Client: The target is the bacterial LPS-assembly lipoprotein LptE.

Target sequence: MLKINLLAIMVTILSSCGFHTPYTNSTINASITSNRNNIFANELQKHFNQNMHKILVIQVGTENQNQRTVSYTSSNEASSYTLNLNIPIKVFNHNKKLLLSKTFSANTYLNKIDAYQANRLQIEEGYQQLRRLIIRQLLRRLYKLNEN

Starting minibinder: NSISDEEQMRFNRMLIRSYNSLQQFIHDIEEQADEGDEDVQELLRFLKRILDAMRALILYLQQQ

In silico complex, binder last:
């Protein structure tokens, strides 16, 4: 009984690992300003409808990325990393009143795949995961601001 | 018969993304797990076997 239930739980977890749907909240709309080539701003913009009235203005600062080795092999080579992403964000209402000013942060642990190309892609996907985490945090805060 | 290079690259990225997610889940369980809890330790061993299989597939596909 316990092993059957555990297997069912694990199959459910694994089924959810491979695919993601974007978070969407159609009750909040905003315009976004940022520096050029801001990957986070480009991803964030996908969550807003450009054809609807924009209540908020979101100012996205420069991404601050940091990779730190956390563990080593017996031969002193890196075997794991922490990736950190910090993004300064300001939110204004239509009257240009500042509603929120915060640096949003997320981190993740990566167990290194010991092949150059795979590790490079692993790190790229790691930062993309961190962007998705920060977007969820931001959208939740915006929803609470809009309720009040 | 043949899969396009674009479809292969998309599959490889999806597999790496899934690998990152699973290893993070394992890491989170290990940080919180009671090492005396045999049910949790059995779960970790199973998940790590899956993670190892995914790593082997990723490495195989990189050799293509």
């Amino acid at each position: 009984m316990l092993k059957i239930n555990l297997l069912a739980i694990m199959v459910t977890i694994l089924s959810s690992c491979g695919f993601h749907t974007p978070y969407t909240n159609s009750t909040i709309n905003a315009s976004i300003t940022s520096n050029r080539n801001n990957i986070f701003a480009n991803e964030l913009q996908k969550h807003f409808n450009q054809n609807m009235h924009k209540i908020l203005v979101i100012q996205v600062g420069t991404e601050n990325q940091n990779q730190r080795t956390v563990s080593y092999t017996s031969s002193n080579e890196a075997s794991s990393y922490t990736l950190n992403l910090n993004i300064p964000i300001k939110v204004f209402n239509h009257n240009k009143k500042l509603l929120l000013s915060k640096t949003f942060s997320a981190n993740t642990y990566l167990n290194k795949i010991d092949a150059y190309q795979a590790n490079r892609l692993q790190i790229e996907e790691g930062y993309q995961q961190l962007r998705r985490l920060i977007i969820r945090q931001l959208l939740r805060r915006l929803y609470k601001l809009n309720e009040n | 018969n043949s899969i396009s290079d674009e479809e292969q690259m998309r599959f490889n990225r999806m597999l790496i993304r899934s690998y990152n997610s699973l290893q993070q889940f394992i890491h989170d369980i290990e940080e919180q797990a009671d090492e005396g809890d045999e049910d949790v330790q059995e779960l970790l061993r199973f998940l790590k076997r899956i993670l190892d299989a995914m790593r082997a597939l990723i490495l195989y596909l990189q050799q293509q």

Consultant: The structures and binding effects are all computed rather than measured, so they may be mistaken.

Client: Would switching to a binder with glutamine in place of Glu42 improve our hit?

Consultant: No, it's predicted to be a lateral change. The binder sits a little differently, but this position on its second helix makes no lasting target contact with either side chain. We keep the starting design.

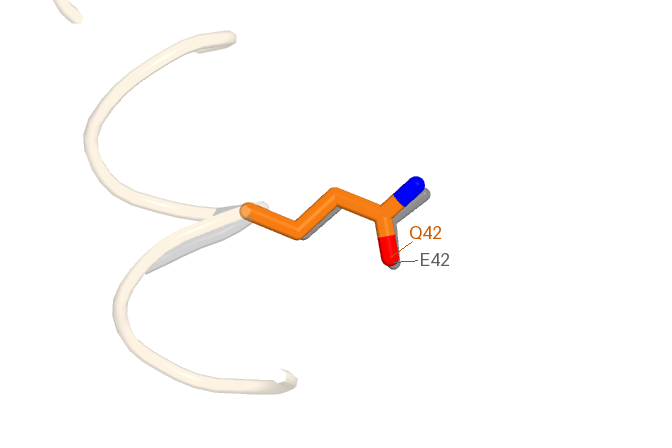
Glutamine (orange) in place of binder Glu42 (gray), with no target residue, otherwise blue, near enough to draw. Each close-up shows one of several predicted models, with close polar atoms joined by dashes; the text goes by what most predictions agree on, which may be fewer bonds.

Client: Real talk, is isoleucine in place of Gln8 bad news for binding?

Consultant: No, the prediction is neutral news. The pose moves, yet neither residue engages the target from this spot on the first helix. The added hydrophobic surface finds no partner, and the edit is left behind.

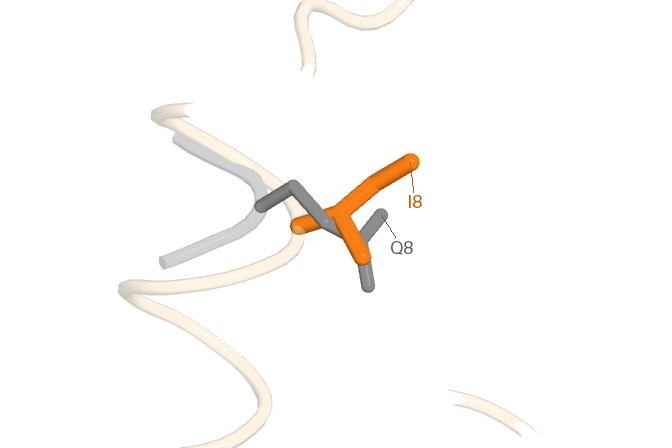
Isoleucine in place of binder Gln8, with no target residue near enough to draw.

Client: Does lysine in place of Gln32 strengthen binding?

Consultant: No, predicted binding stays about the same. This first-helix position has no steady contact before or after. The binder shifts and its Phe46 meets target Leu6, without evident benefit, so Gln32 stays.

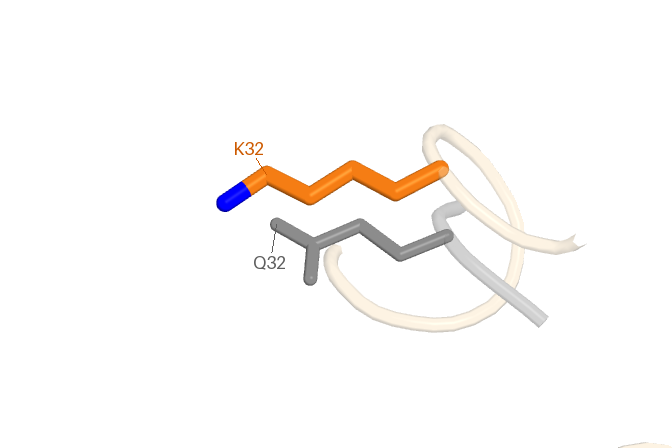
Lysine in place of binder Gln32, with no target residue in range.

Client: Rate this combination: lysine in place of Ile16, serine in place of Asp39, alanine in place of Leu43 and serine in place of Leu47.

Consultant: Very harmful, by prediction. The mutant has no reliable docking arrangement. Binder Ile16 normally nestles against target Ala118, Leu121 and Gln122, a largely nonpolar patch that probably suits a charge poorly. The other positions, on the second helix, had no steady target contact, though losing the leucines could loosen the fold. No single edit can be blamed.

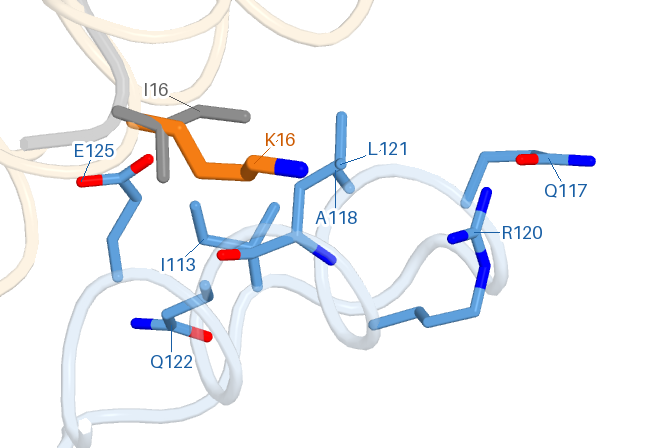
Lysine in place of binder Ile16, overlaid on the earlier pose near target Ile113, Ala118, Leu121 and Gln122.

Client: Is histidine in place of Gln23 an upgrade or a downgrade?

Consultant: A predicted downgrade. On the binder's first helix, Gln23 lies against target Tyr109, Leu110 and Asn111, hydrogen-bonding to the backbone of Tyr109 and Asn111. Histidine keeps the packing but loses the Asn111 bond. A flexible amide, able to donate and accept together, probably matches this strand better than a ring. In the shifted pose, binder Arg55 bonds to target Lys112's backbone and binder Leu59 meets target Ile113, but these don't compensate.

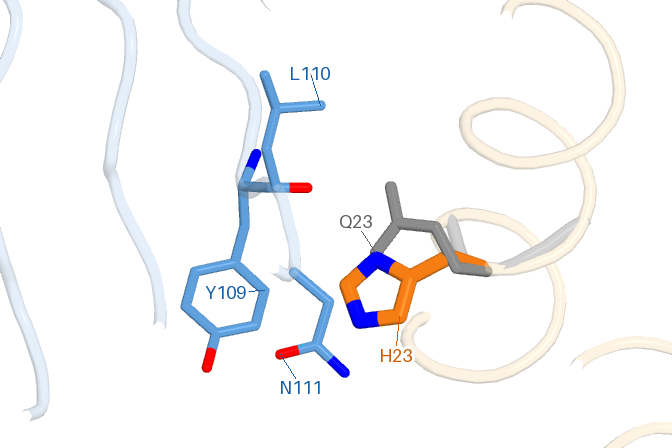
Histidine in place of binder Gln23, beside target Tyr109, Leu110 and Asn111.

Client: With asparagine in place of Ser2, methionine in place of Ile3, glutamate in place of Ser18 and glutamine in place of Glu31, does the binder hold on any differently?

Consultant: Not really; the modelled hold is as before. Unlike serine, binder Glu18 rests against target Val11 and Ser15, hydrogen-bonding to the latter, and binder Arg17 adds packing against target Glu125. The loop edits at 2 and 3 and the helix edit at 31 stay unengaged. Extra contacts need not mean a better design, and we still build on the original.

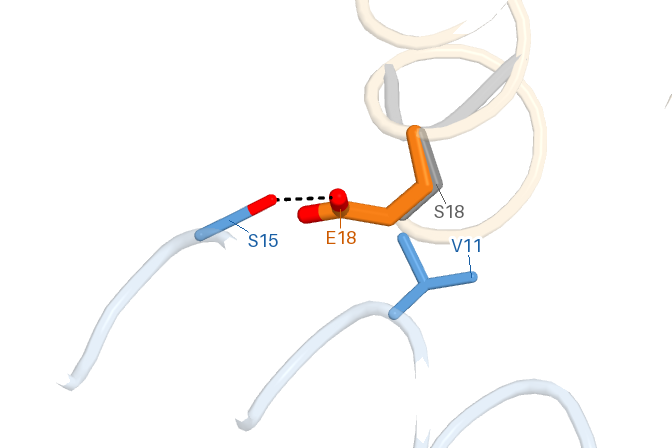
Glutamate in place of binder Ser18, beside target Val11 and Ser15.

Client: Would our hit improve with isoleucine in place of Gln8, alanine in place of Met14, lysine in place of Ser18 and alanine in place of Gln62?

Consultant: No, that's a predicted setback. Of these binder residues, only Gln62, near the second helix's end, had a steady partner, target Ala118, and the shorter alanine loses it. That may be the cost, although the edits aren't separated. The pose also moves, bringing binder Arg13 and Arg17 against target Glu125, and binder Leu59 against target Ile113, without rescuing the mutant.

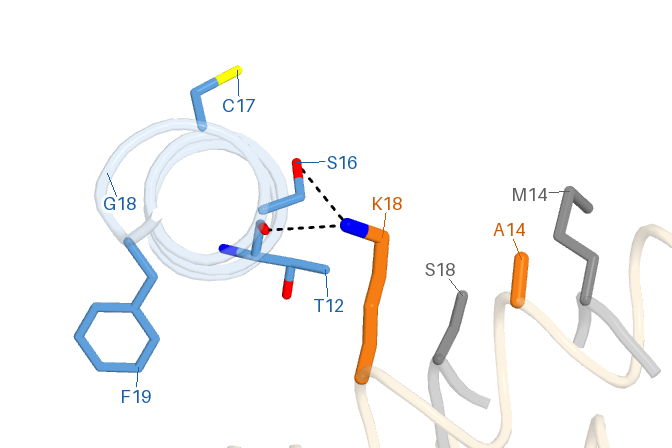
Lysine in place of binder Ser18 and alanine in place of Met14, near target Thr12, Ser16, Cys17 and Phe19.

Client: Is tryptophan in place of Phe25 bad news for binding?

Consultant: No, it's expected to be neutral. The pose changes, but neither ring on the first helix makes lasting contact with the target, so we retain phenylalanine.

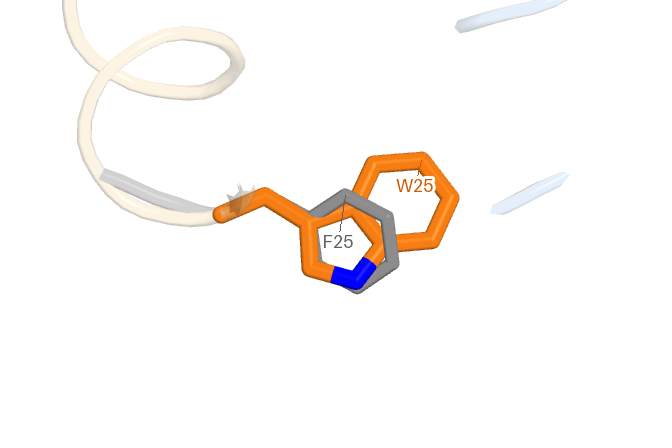
Tryptophan in place of binder Phe25, with no target residue close enough to show.

Client: Does binding strengthen with tyrosine in place of Arg13, asparagine in place of His27, glutamine in place of Glu42 and glutamate in place of Leu47?

Consultant: No, predicted binding gets much weaker. No dependable pose emerges. Originally, binder Arg13 forms salt bridges with target Glu124 and Glu125, which neutral tyrosine cannot do, and binder His27 leans on target Tyr109. A charge replacing Leu47 might also disturb the binder's fold. The edit at 42 was neutral alone, so suspicion falls on the others as a group.

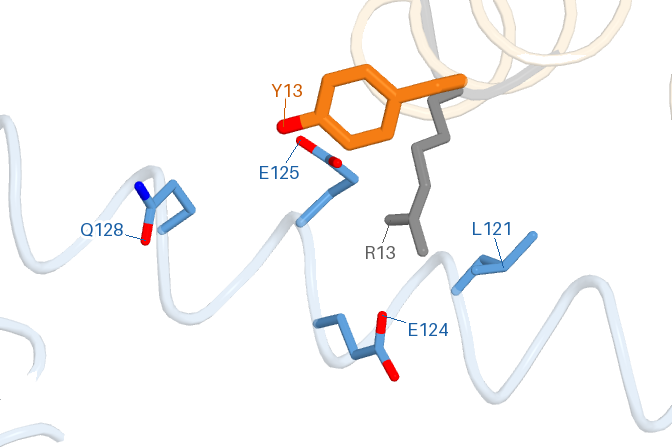
Tyrosine in place of binder Arg13, overlaid on the earlier pose near target Leu121, Glu124 and Glu125.

Client: Rate leucine in place of Arg17.

Consultant: Most likely harmful, the prediction says. Arg17, on the binder's first helix, forms a salt bridge with target Glu125 while sitting near the like charge of target Arg132. Leucine, in a shifted pose, only grazes target Cys17 and Arg132. The bridge seems to be worth more than relief from the repulsion.

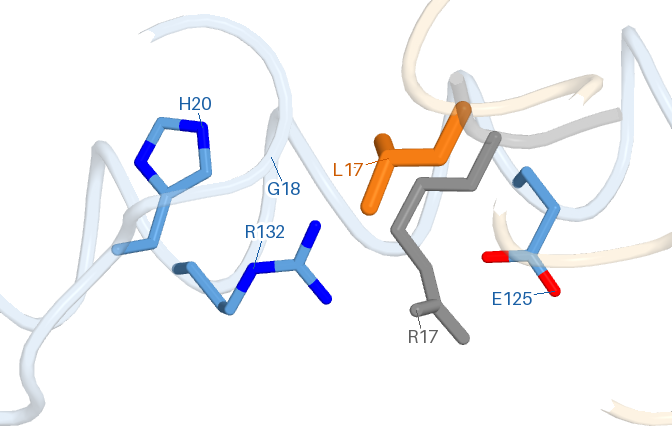
Leucine in place of binder Arg17, near target Gly18, His20, Glu125 and Arg132.

Client: Upgrade or downgrade: valine in place of His27?

Consultant: A downgrade, as modelled. Both residues touch target Tyr109 from the first helix, but the pose shifts and binder Gln23 loses its bond to that tyrosine's backbone. Short, branched valine may support this arrangement less well than histidine's flat ring.

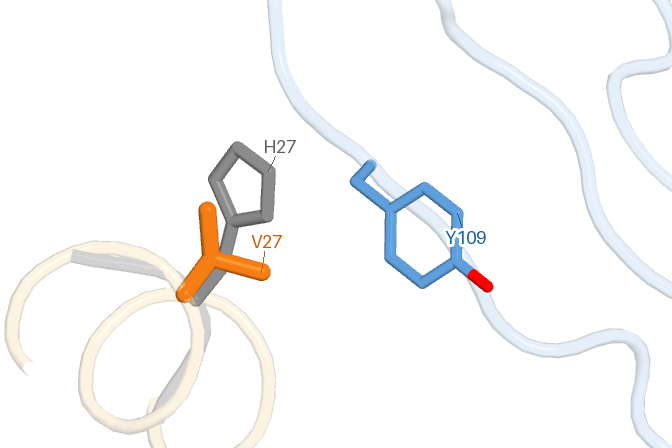
Valine in place of binder His27, beside target Tyr109.

Client: If we put tyrosine in place of Arg55, does the binder hold on any differently?

Consultant: Yes, it's predicted to hold on far better. Arg55, on the second helix, had no steady partner. Tyrosine packs against target Ile113 and hydrogen-bonds to the backbone of target Asp114; a ring tipped with a hydroxyl plausibly suits a loop offering both nonpolar surface and polar backbone. As the pose adjusts, binder Ile16 also reaches Ile113, and binder Gln24 bonds to target Gln129. This becomes the best design so far, and Tyr55 carries forward.

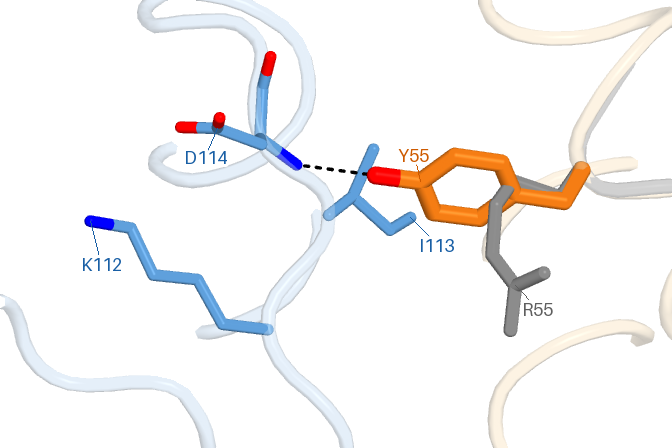
Tyrosine in place of binder Arg55, beside target Lys112, Ile113 and Asp114.

Client: Would we improve on that design with methionine in place of Ile16, valine in place of Tyr19, glutamate in place of Gln24 and tryptophan in place of Phe46?

Consultant: No, a large setback is predicted. The mutant can't be placed with confidence, so only the old contacts offer clues. Binder Ile16 and Tyr19 both cover target Ile113, and reshaping them may spoil that fit. Binder Gln24 bonds to target Thr108 and Gln129, and glutamate lacks its hydrogen-bond donor. Binder Phe46 had no steady contact. Which edit matters most is unresolved.

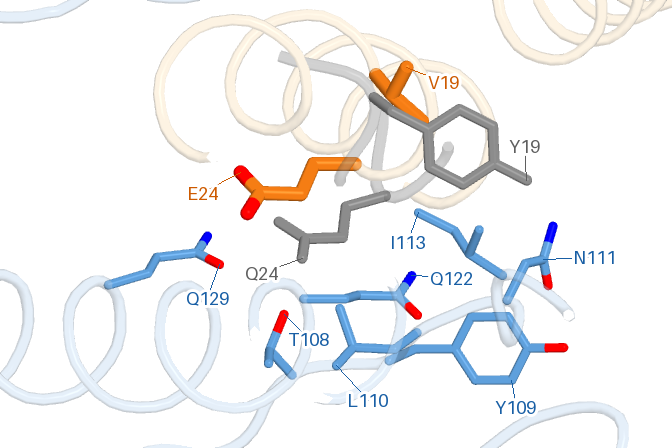
Glutamate in place of binder Gln24 and valine in place of Tyr19, overlaid on the earlier pose near target Thr108, Ile113 and Gln129.

Client: Is it bad news to have leucine in place of Ile3, tryptophan in place of Phe11, leucine in place of Arg13 and glutamine in place of Tyr55?

Consultant: Yes, predicted binding suffers badly. Binder Leu13 still touches target Leu121 but forfeits the salt bridges to Glu124 and Glu125. Binder Gln55 still touches target Ile113 but drops the Asp114 backbone bond, and binder Gln24 loses target Gln129. Positions 3 and 11 stay unengaged. Taken together, this suggests that packing alone can't stand in for the polar links.

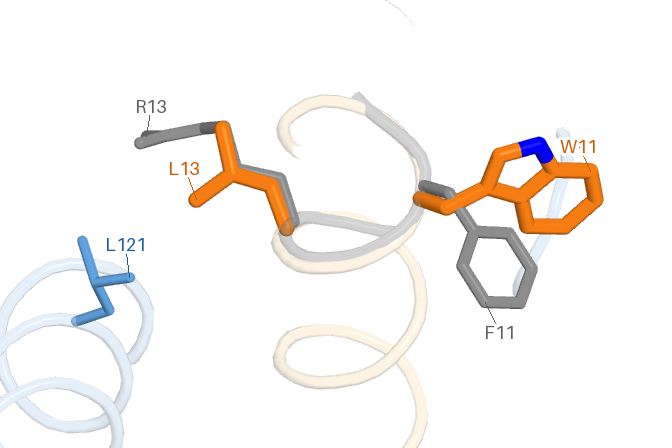
Leucine in place of binder Arg13 and tryptophan in place of Phe11, with target Leu121.

Client: Does binding strengthen with glutamine in place of Arg13, tyrosine in place of Ile16, isoleucine in place of Leu22 and valine in place of Phe46?

Consultant: No, computed binding is much weaker. Binder Gln13 merely brushes target Glu125, with the salt bridges gone. Binder Tyr16 keeps isoleucine's partners and adds Glu125, binder Ile22 settles against target Ile13, and position 46 stays unengaged. In the altered pose, binder Arg17 and Gln62 gain target Cys17 and Gln117 respectively, while binder Gln23 and Gln24 lose their bonds to target Tyr109 and Gln129. The lost polar links probably outweigh these gains.

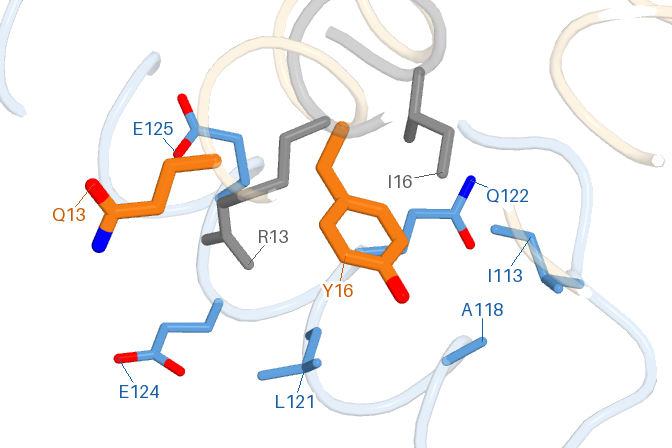
Tyrosine in place of binder Ile16 and glutamine in place of Arg13, near target Ile113, Leu121, Glu124 and Glu125.

Client: Rate methionine in place of Asn12, alanine in place of Met14, valine in place of Leu15 and glutamine in place of Glu31.

Consultant: Most likely beneficial, going by the prediction. All lie on the binder's first helix. Met12 reaches target Ala118, where asparagine had no steady contact, plausibly extending the nonpolar packing. Ala14 gives up a faint touch on target Val11, positions 15 and 31 remain unengaged, and binder Gln62 moves its packing from target Ala118 to Gln117. The credit belongs to the set, which carries forward as the best design so far.

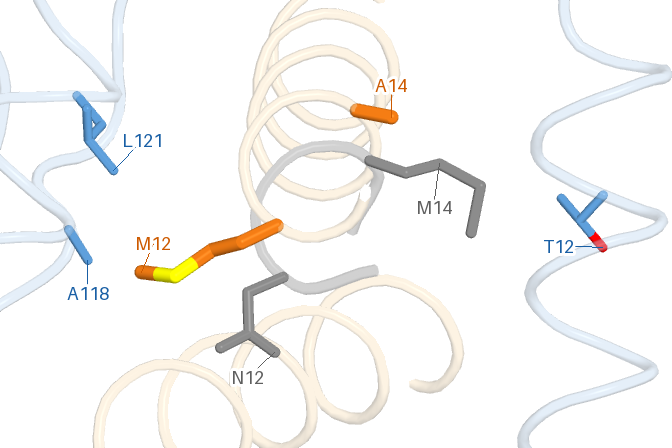
Alanine in place of binder Met14 and methionine in place of Asn12, near target Thr12, Ala118 and Leu121.

Client: Is isoleucine in place of Gln24 an upgrade or a downgrade?

Consultant: An expected downgrade. Binder Gln24 hydrogen-bonds to target Thr108, Gln129 and the Tyr109 backbone. Isoleucine's side chain can form no such bonds and only skims Thr108 and Tyr109, which probably explains the loss. A new contact between binder Leu57 and target Met10 doesn't offset it.

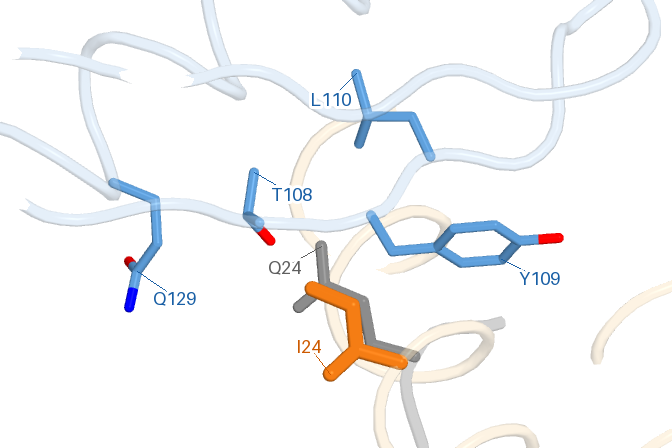
Isoleucine in place of binder Gln24, near target Thr108, Tyr109, Leu110 and Gln129.

Client: Which design comes out best overall?

Consultant: The one combining Tyr55 with Met12, Ala14, Val15 and Gln31. It is predicted to bind far better than the start, with a confidently modelled interface.

Its sequence: NSISDEEQMRFMRAVIRSYNSLQQFIHDIEQQADEGDEDVQELLRFLKRILDAMYALILYLQQQ

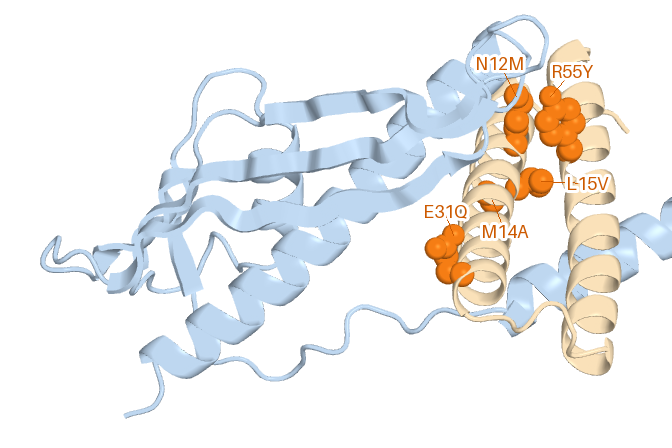
The final complex, with the target pale blue, the binder pale orange and side chains that differ from the start as orange spheres.

Client: So what does this target want from a binder?

Consultant: The predictions favor a nonpolar center flanked by polar anchors. At the center, binder Ile16, Tyr19, Tyr55 and Ile58 gather around target Ile113, with Tyr55 also bonding to the target loop's backbone. Binder Ile16 and Met12 supply hydrophobic cover at target Ala118, whose backbone bonds to binder Gln62.

On one flank, they favor positive charges at binder positions 13 and 17, facing the target's acidic Glu124 and Glu125. On the other, they favor amides: binder Gln23 and Gln24 along the target strand from Thr108 to Asn111, with binder His27's ring against target Tyr109. Binder Asn20 bonds to target Gln122, though no edit tests it.

They argue against removing those arginines, replacing those glutamines or putting valine at 27. Charge or extra bulk at 16 and polar residues at 47 also look risky, though only from combined edits. Single edits that stay clear of the target make little predicted difference.